# Designing a minibinder against a PTS EIIB type-3 domain

The target is a PTS EIIB type-3 domain-containing protein from Erysipelotrichales, and the sequence used may be just one domain of it. Its binding site is mostly helical, with some loop and strand.

Target sequence: MLVYICCATGNTSSMFCKQIQKASSREQIYVEEIHELGTHLEDALRENDLVLAYGSAEIIDEKFIRRYHFEYHMQAIWLAPQMRYLKDSMKKKLNCFDIPIYIIDMKTFGKMNGKQALQDILDAMI

Starting binder, 64 residues: MSEEEKERLRELVRRLVEIAKENDEVAEDVGYILEILDDALGAKDREVFEMIEKAIERVLKRLQ

Predicted structure:
Amino acid sequence: MLVYICCATGNTSSMFCKQIQKASSREQIYVEEIHELGTHLEDALRENDLVLAYGSAEIIDEKFIRRYHFEYHMQAIWLAPQMRYLKDSMKKKLNCFDIPIYIIDMKTFGKMNGKQALQDILDAMI
Amino acid sequence: MSEEEKERLRELVRRLVEIAKENDEVAEDVGYILEILDDALGAKDREVFEMIEKAIERVLKRLQ
Repeated sequence: MLVYICCATGNTSSMFCKQIQKASSREQIYVEEIHELGTHLEDALRENDLVLAYGSAEIIDEKFIRRYHFEYHMQAIWLAPQMRYLKDSMKKKLNCFDIPIYIIDMKTFGKMNGKQALQDILDAMI
Repeated sequence: MSEEEKERLRELVRRLVEIAKENDEVAEDVGYILEILDDALGAKDREVFEMIEKAIERVLKRLQ
């Protein structure tokens, strides 16, 4: 199961993903920058329960997703709260895929509450 | 921004997050600061750094 956690430049989403990974007690979670993940996606998905990719919200479009075959695996995109204005444009750019787009809760983001974030991600997938 | 300045900003992020964990009333303000720090860590623009300083001052005032 692949989820994209993104922000403006990828720096705070990287930190956020690491807090989610650290908070997990039951799931084996793999974290990697989305460009780097593209070279070994299938191995990461086979070996882990959840794969968290991080990066910039602005890099993702149809060509990018198809280049790495993310359309077969990406279950959700979670935007950092300040990037919420991109949700509608991202939905349009990715309308050929059925990838839901969510907004990270501001308090969860400010606390870097990995446990709450993990719960929210897993709950949204049900 | 130099790598030394970026590392100081990363350490500031860690400290702000700990404050937010301990003080729910500033968690949203810290979230806002983290978004600005994201731009600073990825950008080369000094104006973002000034915005960070002002946001931090506001958080510190609320804790007093």

On the target, the site takes in C7, A8, T9, N11, T12, M15, Q19, Q82, and the stretch M106, K107 and F109 to M112. The binder faces it with its first two helices and the loop between them. Each trial mutates the running best and is compared with it. All structures and binding effects here come from computation, and none has been measured.

Trial 1. What does G31V do in the binder's second helix? Prediction: Computed binding goes down, and the starting design stays. G31 only grazes the target's M106, F109 and G110, and with valine the complex has no reliable pose. A side chain that branches right beside the backbone may be too wide for this gap, and it is not ideal in a helix.

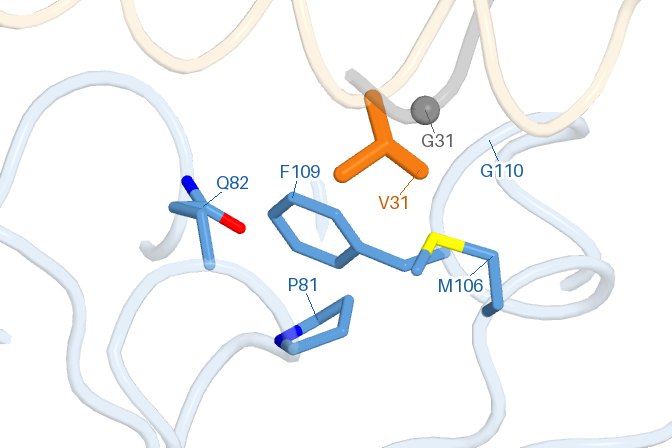
G31V near the target's M106, F109 and G110, with the old side chain gray, the new one orange and target residues blue. Each close-up shows one of several predicted models, with close polar atoms joined by dashes; a bond that most other predictions lack is treated as absent in the text.

Trial 2. How does the binder fare with E28A and D38L, both in helix 2? Prediction: The pair lowers computed binding and is dropped. E28 lies against the target's M106 and K107, while D38 hydrogen-bonds to the backbone of A8, T9, N11 and T12 and to both threonine side chains. The variant cannot be placed with confidence. Leucine's inability to make those bonds is a likely cause, though E28A may contribute.

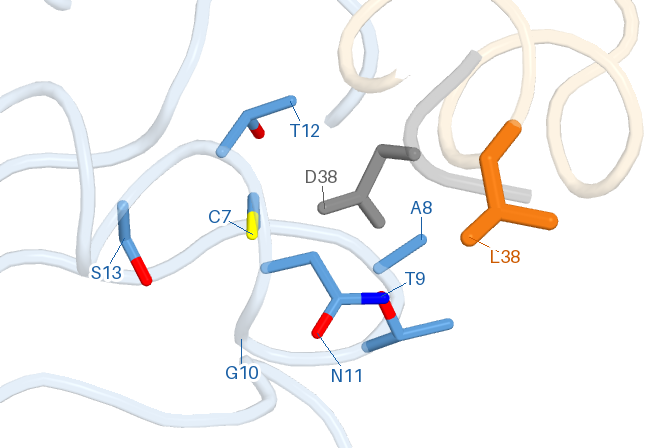
D38L beside the target's residues C7 to S13.

Trial 3. What follows from L41M, farther along helix 2? Prediction: Computed binding goes up sharply, making this the running best. Leucine and methionine both rest on the target's N11, so the contacts do not explain the gain. The flexible, unbranched methionine may simply fit that surface better.

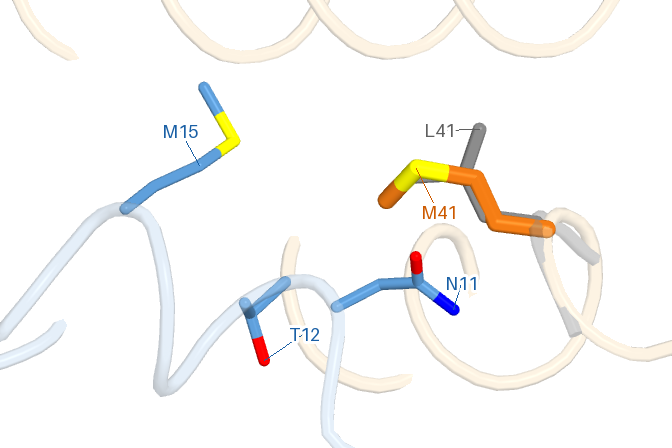
L41M with the target's N11, T12 and M15.

Trial 4. What if K21W in helix 1 is paired with M41I? Prediction: Computed binding falls a long way, so neither is kept. The binder's K21 lies along the target's K111 and M41 touches N11, but the variant has no dependable pose. Both mutations replace a flexible chain with a stiffer one, and either could be responsible.

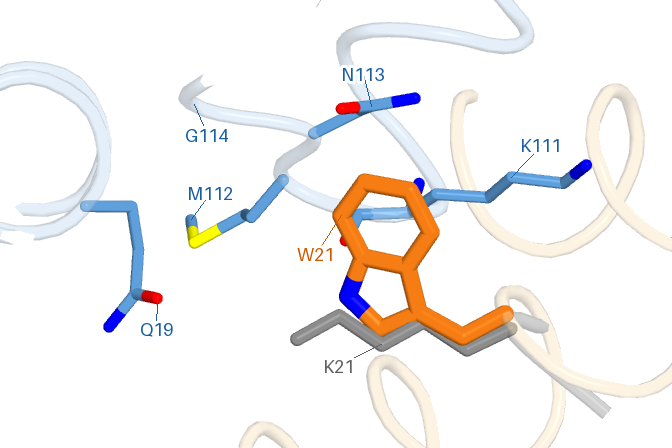
K21W near the target's Q19, K111 and M112, with the variant laid onto the earlier design's pose.

Trial 5. How do V17I and K21S, a turn apart in helix 1, affect binding? Prediction: It goes down steeply in the computation, and the running best stands. V17 sits against the target's K111 and M112, and K21 also meets K111. No convincing pose emerges for the variant. Isoleucine might crowd the first spot, or serine might be too short for the second.

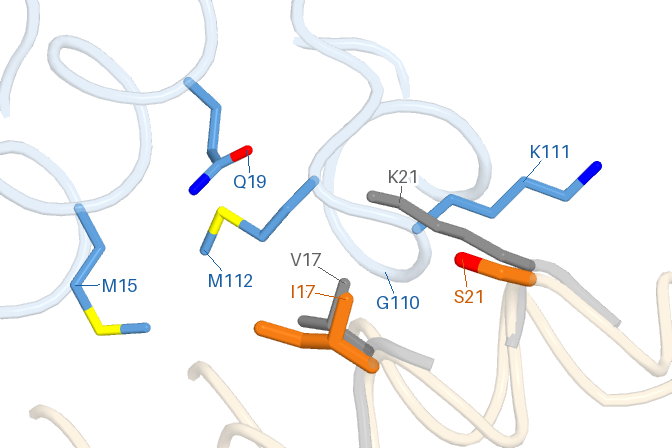
V17I and K21S near the target's Q19, K111 and M112.

Trial 6. What is the effect of A20F in helix 1? Prediction: There is a large drop in computed binding, and alanine stays. A20 nestles against the target's K111, whereas the phenylalanine variant has no trustworthy placement. A spot that a methyl group already reaches probably lacks room for a ring.

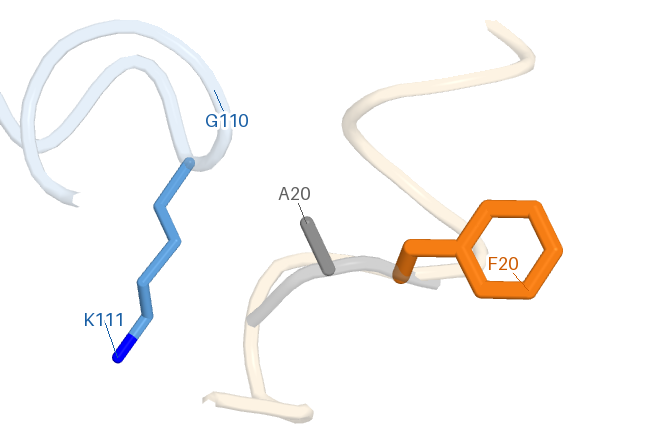
A20F beside the target's G110 and K111.

Trial 7. What happens with K6H and V17K, both in helix 1? Prediction: Computed binding goes far down, and both are discarded. The binder's K6 has no lasting contact with the target, while V17 lies on K111 and M112. The variant's pose is uncertain. V17K is the likelier culprit, since it puts a positive charge by a target lysine and methionine, but it is not tested alone.

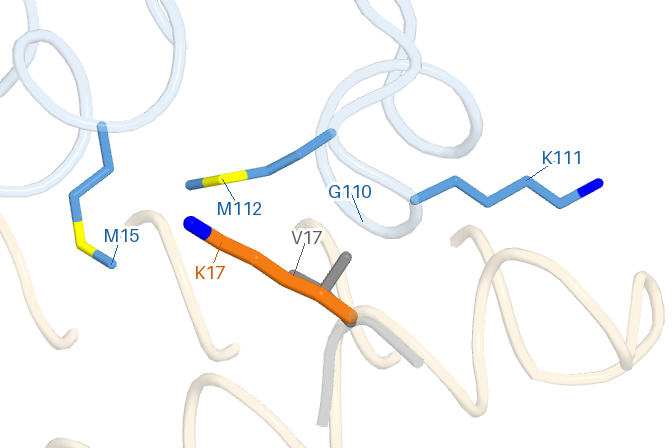
V17K near the target's K111 and M112, with the variant laid onto the earlier design's pose.

Trial 8. Where do R14Q in helix 1 and A27N in helix 2 take the design? Prediction: They take computed binding sharply down and are not retained. R14 just brushes the target's M15, and A27 is tucked against K107 and K111. The variant finds no reliable pose. Asparagine may be too large and polar beside the lysines' hydrocarbon stems, although R14Q cannot be ruled out.

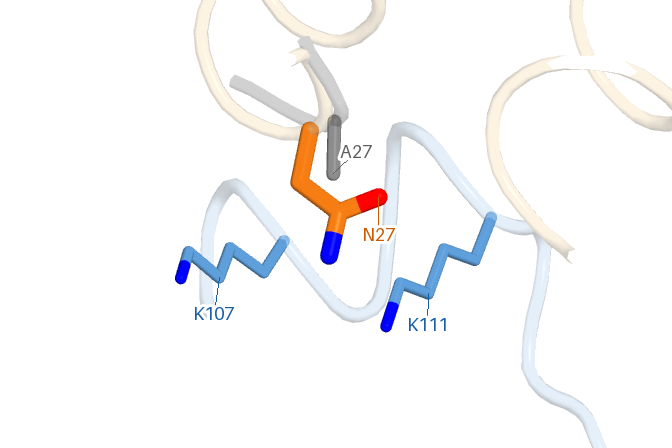
A27N by the target's K107 and K111, with the variant laid onto the earlier design's pose.

Trial 9. What comes of the neighboring mutations A27L and E28D? Prediction: Computed binding drops heavily, leaving the running best unchanged. These binder positions cover the target's M106, K107 and K111, and once they are mutated the pose becomes doubtful. Leucine adds bulk, while aspartate keeps the charge but has less reach and suits a helix less. Their effects cannot be separated.

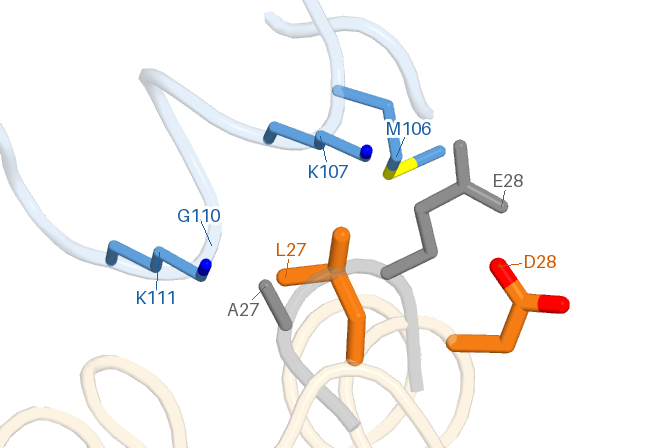
A27L and E28D with the target's M106, K107, G110 and K111.

Trial 10. What does A27Y do on its own? Prediction: Computed binding goes down by a wide margin, so A27 remains. Alanine's fit against the target's K107 and K111 gives way to a complex with no dependable pose. Asparagine, leucine and tyrosine differ in chemistry but are all larger than alanine, which suggests that space is the limit here.

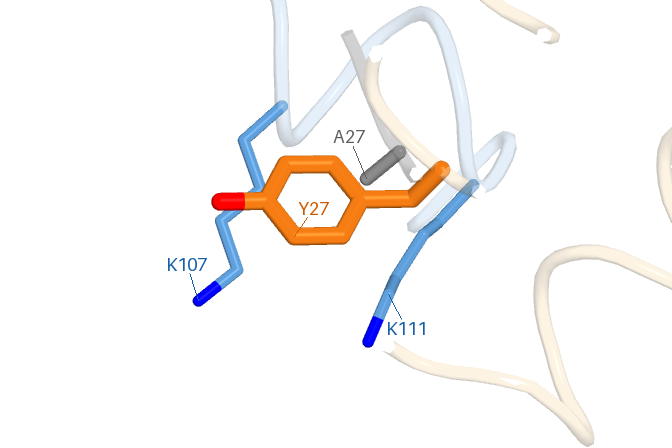
A27Y next to the target's K107 and K111.

Trial 11. How does the design respond to K21R in helix 1 with L34I in helix 2? Prediction: Computed binding goes up, and both are carried forward. R21 keeps lysine's contact with the target's K111 and adds hydrogen bonds to Q19 and the backbone of K111 and M112, a natural role for arginine's broad donor group. I34 still meets F109 and G110 but trades M112 for T12. The binder's R10 also gains a hydrogen bond to N11. Either mutation, or both, could supply the gain.

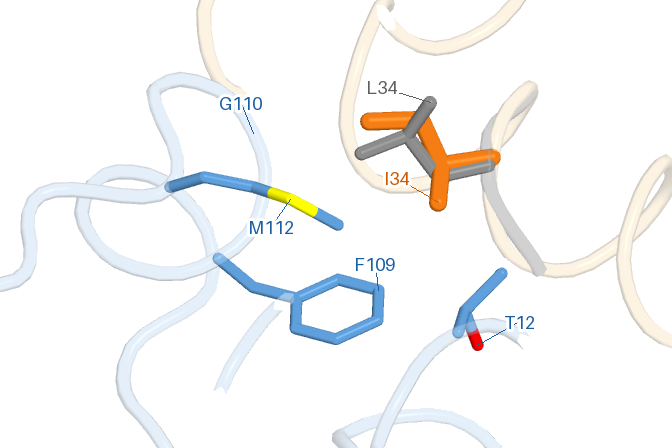
L34I among the target's T12, F109, G110 and M112.

Trial 12. What does D38N do to this running best? Prediction: A large fall in computed binding results, and aspartate is kept. D38 hydrogen-bonds to the target's backbone at A8, T9, N11 and T12 and to both threonines, while the asparagine variant cannot be confidently placed. The two side chains are similar in size, so the site probably needs a negative carboxylate to accept bonds from its backbone NH groups.

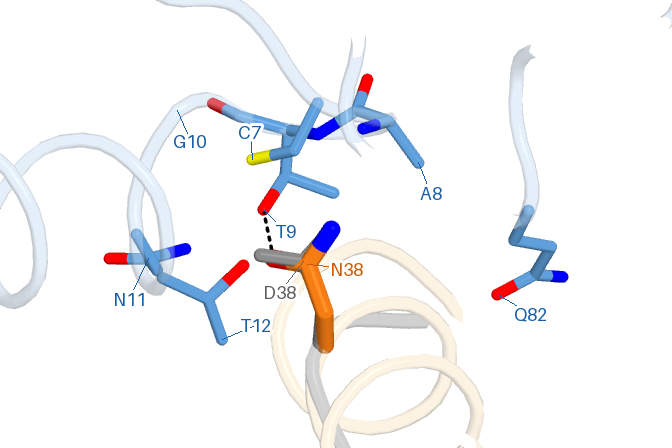
D38N beside the target's residues C7 to T12.

Trial 13. What is the result of E35G in helix 2? Prediction: Computed binding rises, and the variant becomes the running best. E35 presses on the target's P81, Q82 and F109 and hydrogen-bonds with Q82, whereas glycine merely skims Q82 and F109. The lost contacts do not explain a gain. Removing the glutamate may relieve crowding or the cost of partly burying a charge.

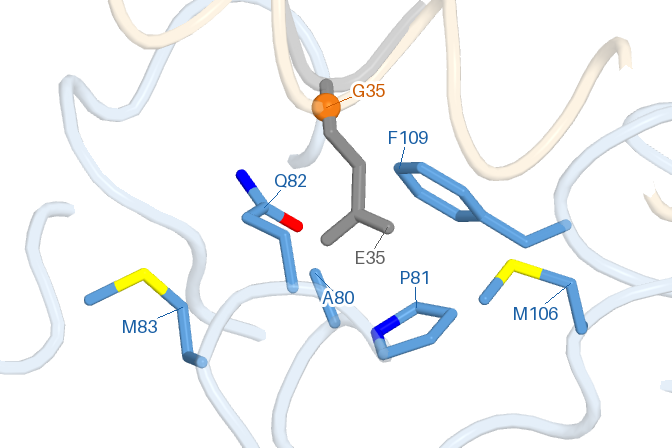
E35G near the target's P81, Q82 and F109.

Trial 14. How does D38N fare with G35 in place? Prediction: Computed binding again goes down steeply, and D38 stays. This time there is a pose to inspect. N38 still sits against the target's C7, T9 and T12 and hydrogen-bonds to T9, but it loses the bonds to the backbone of A8, T9 and T12 and to the T12 side chain. Filling the space appears insufficient without the carboxylate's bonding pattern.

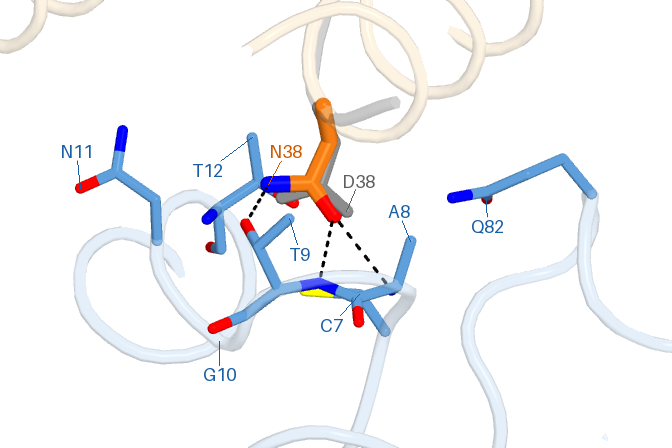
D38N in the G35 design, with the target's C7, A8, T9 and T12.

Trial 15. What do G31A in helix 2 and E57K in helix 3 bring? Prediction: Up goes computed binding, and both are adopted. A31 settles against the target's M106 and F109, which glycine hardly reached, while position 57 makes no steady target contact either way. Alanine favors helices and plausibly fills a gap too narrow for the valine of trial 1, although E57K may share the credit.

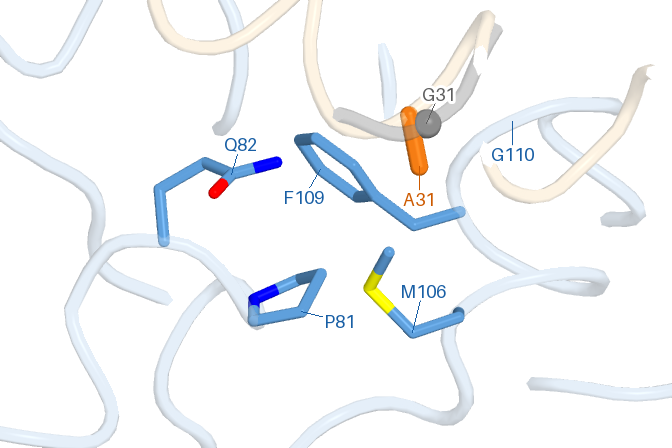
G31A with the target's M106, F109 and G110.

Trial 16. What happens when helix 1 takes V17P? Prediction: Computed binding goes down greatly, so valine is retained. P17 still touches the target's K111 and M112, and the binder's V13 and D38 pick up contacts with T12 and A8, respectively. However, R21 loses its hydrogen bond to Q19, and D24 no longer lies against K111. Proline cannot donate a backbone hydrogen bond and may distort the helix enough to shift these residues.

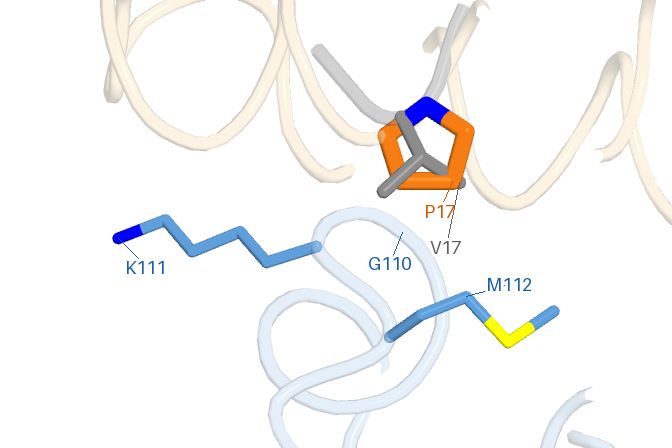
V17P beside the target's G110, K111 and M112.

Trial 17. What effect do I56V and R58E have in helix 3? Prediction: The pair sends computed binding up and is kept. Neither position is in steady contact with the target before or after, so the contacts offer no explanation. A change in the binder's own packing or charge is possible.

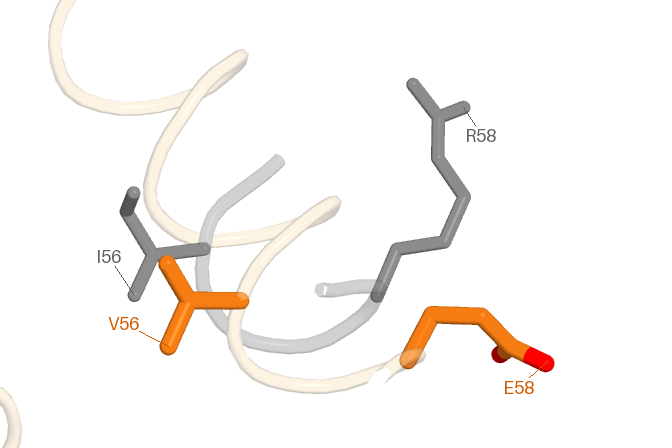
I56V and R58E, with no target residue close enough to be drawn.

The design from trial 17 is the overall best, carrying K21R, G31A, L34I, E35G, L41M, I56V, E57K and R58E. Its computed binding is far above the starting design's, and its interface is predicted with confidence.

Final sequence: MSEEEKERLRELVRRLVEIARENDEVAEDVAYIIGILDDAMGAKDREVFEMIEKAVKEVLKRLQ

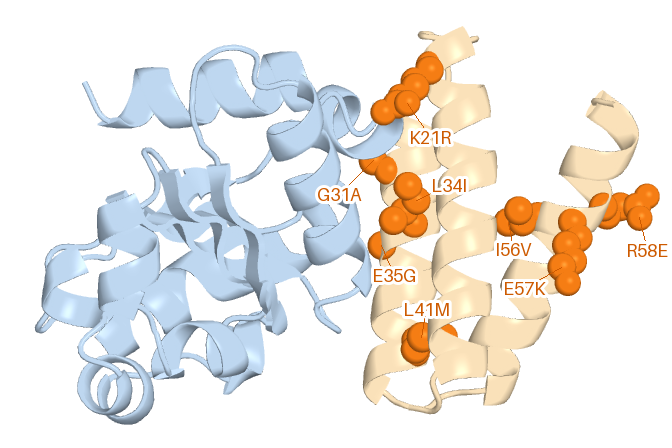
The final complex, with the target pale blue, the binder pale orange and side chains that differ from the start as orange spheres.

For this target, the predictions favor an aspartate at binder position 38, hydrogen-bonding into the target's A8 and T9 loop. Around the target's M106 to M112, they favor compact, nonpolar binder residues: alanine at 20, 27 and 31, valine at 17 and 30, and isoleucine at 34. Charged binder residues border this patch. D24 forms salt bridges with K107 and K111, E28 lies on M106 and K107, and R21 reaches Q19 and the backbone of K111 and M112. The binder's R10 and V13 cover the target's M15, with R10 also bonding to N11. Methionine is preferred over leucine at 41, and glycine over glutamate at 35. Support for R21, A31 and I34 comes only from paired mutations.

The predictions argue against removing the carboxylate at 38, placing aromatic rings at 20 or 27, using valine at 31, or putting proline at 17.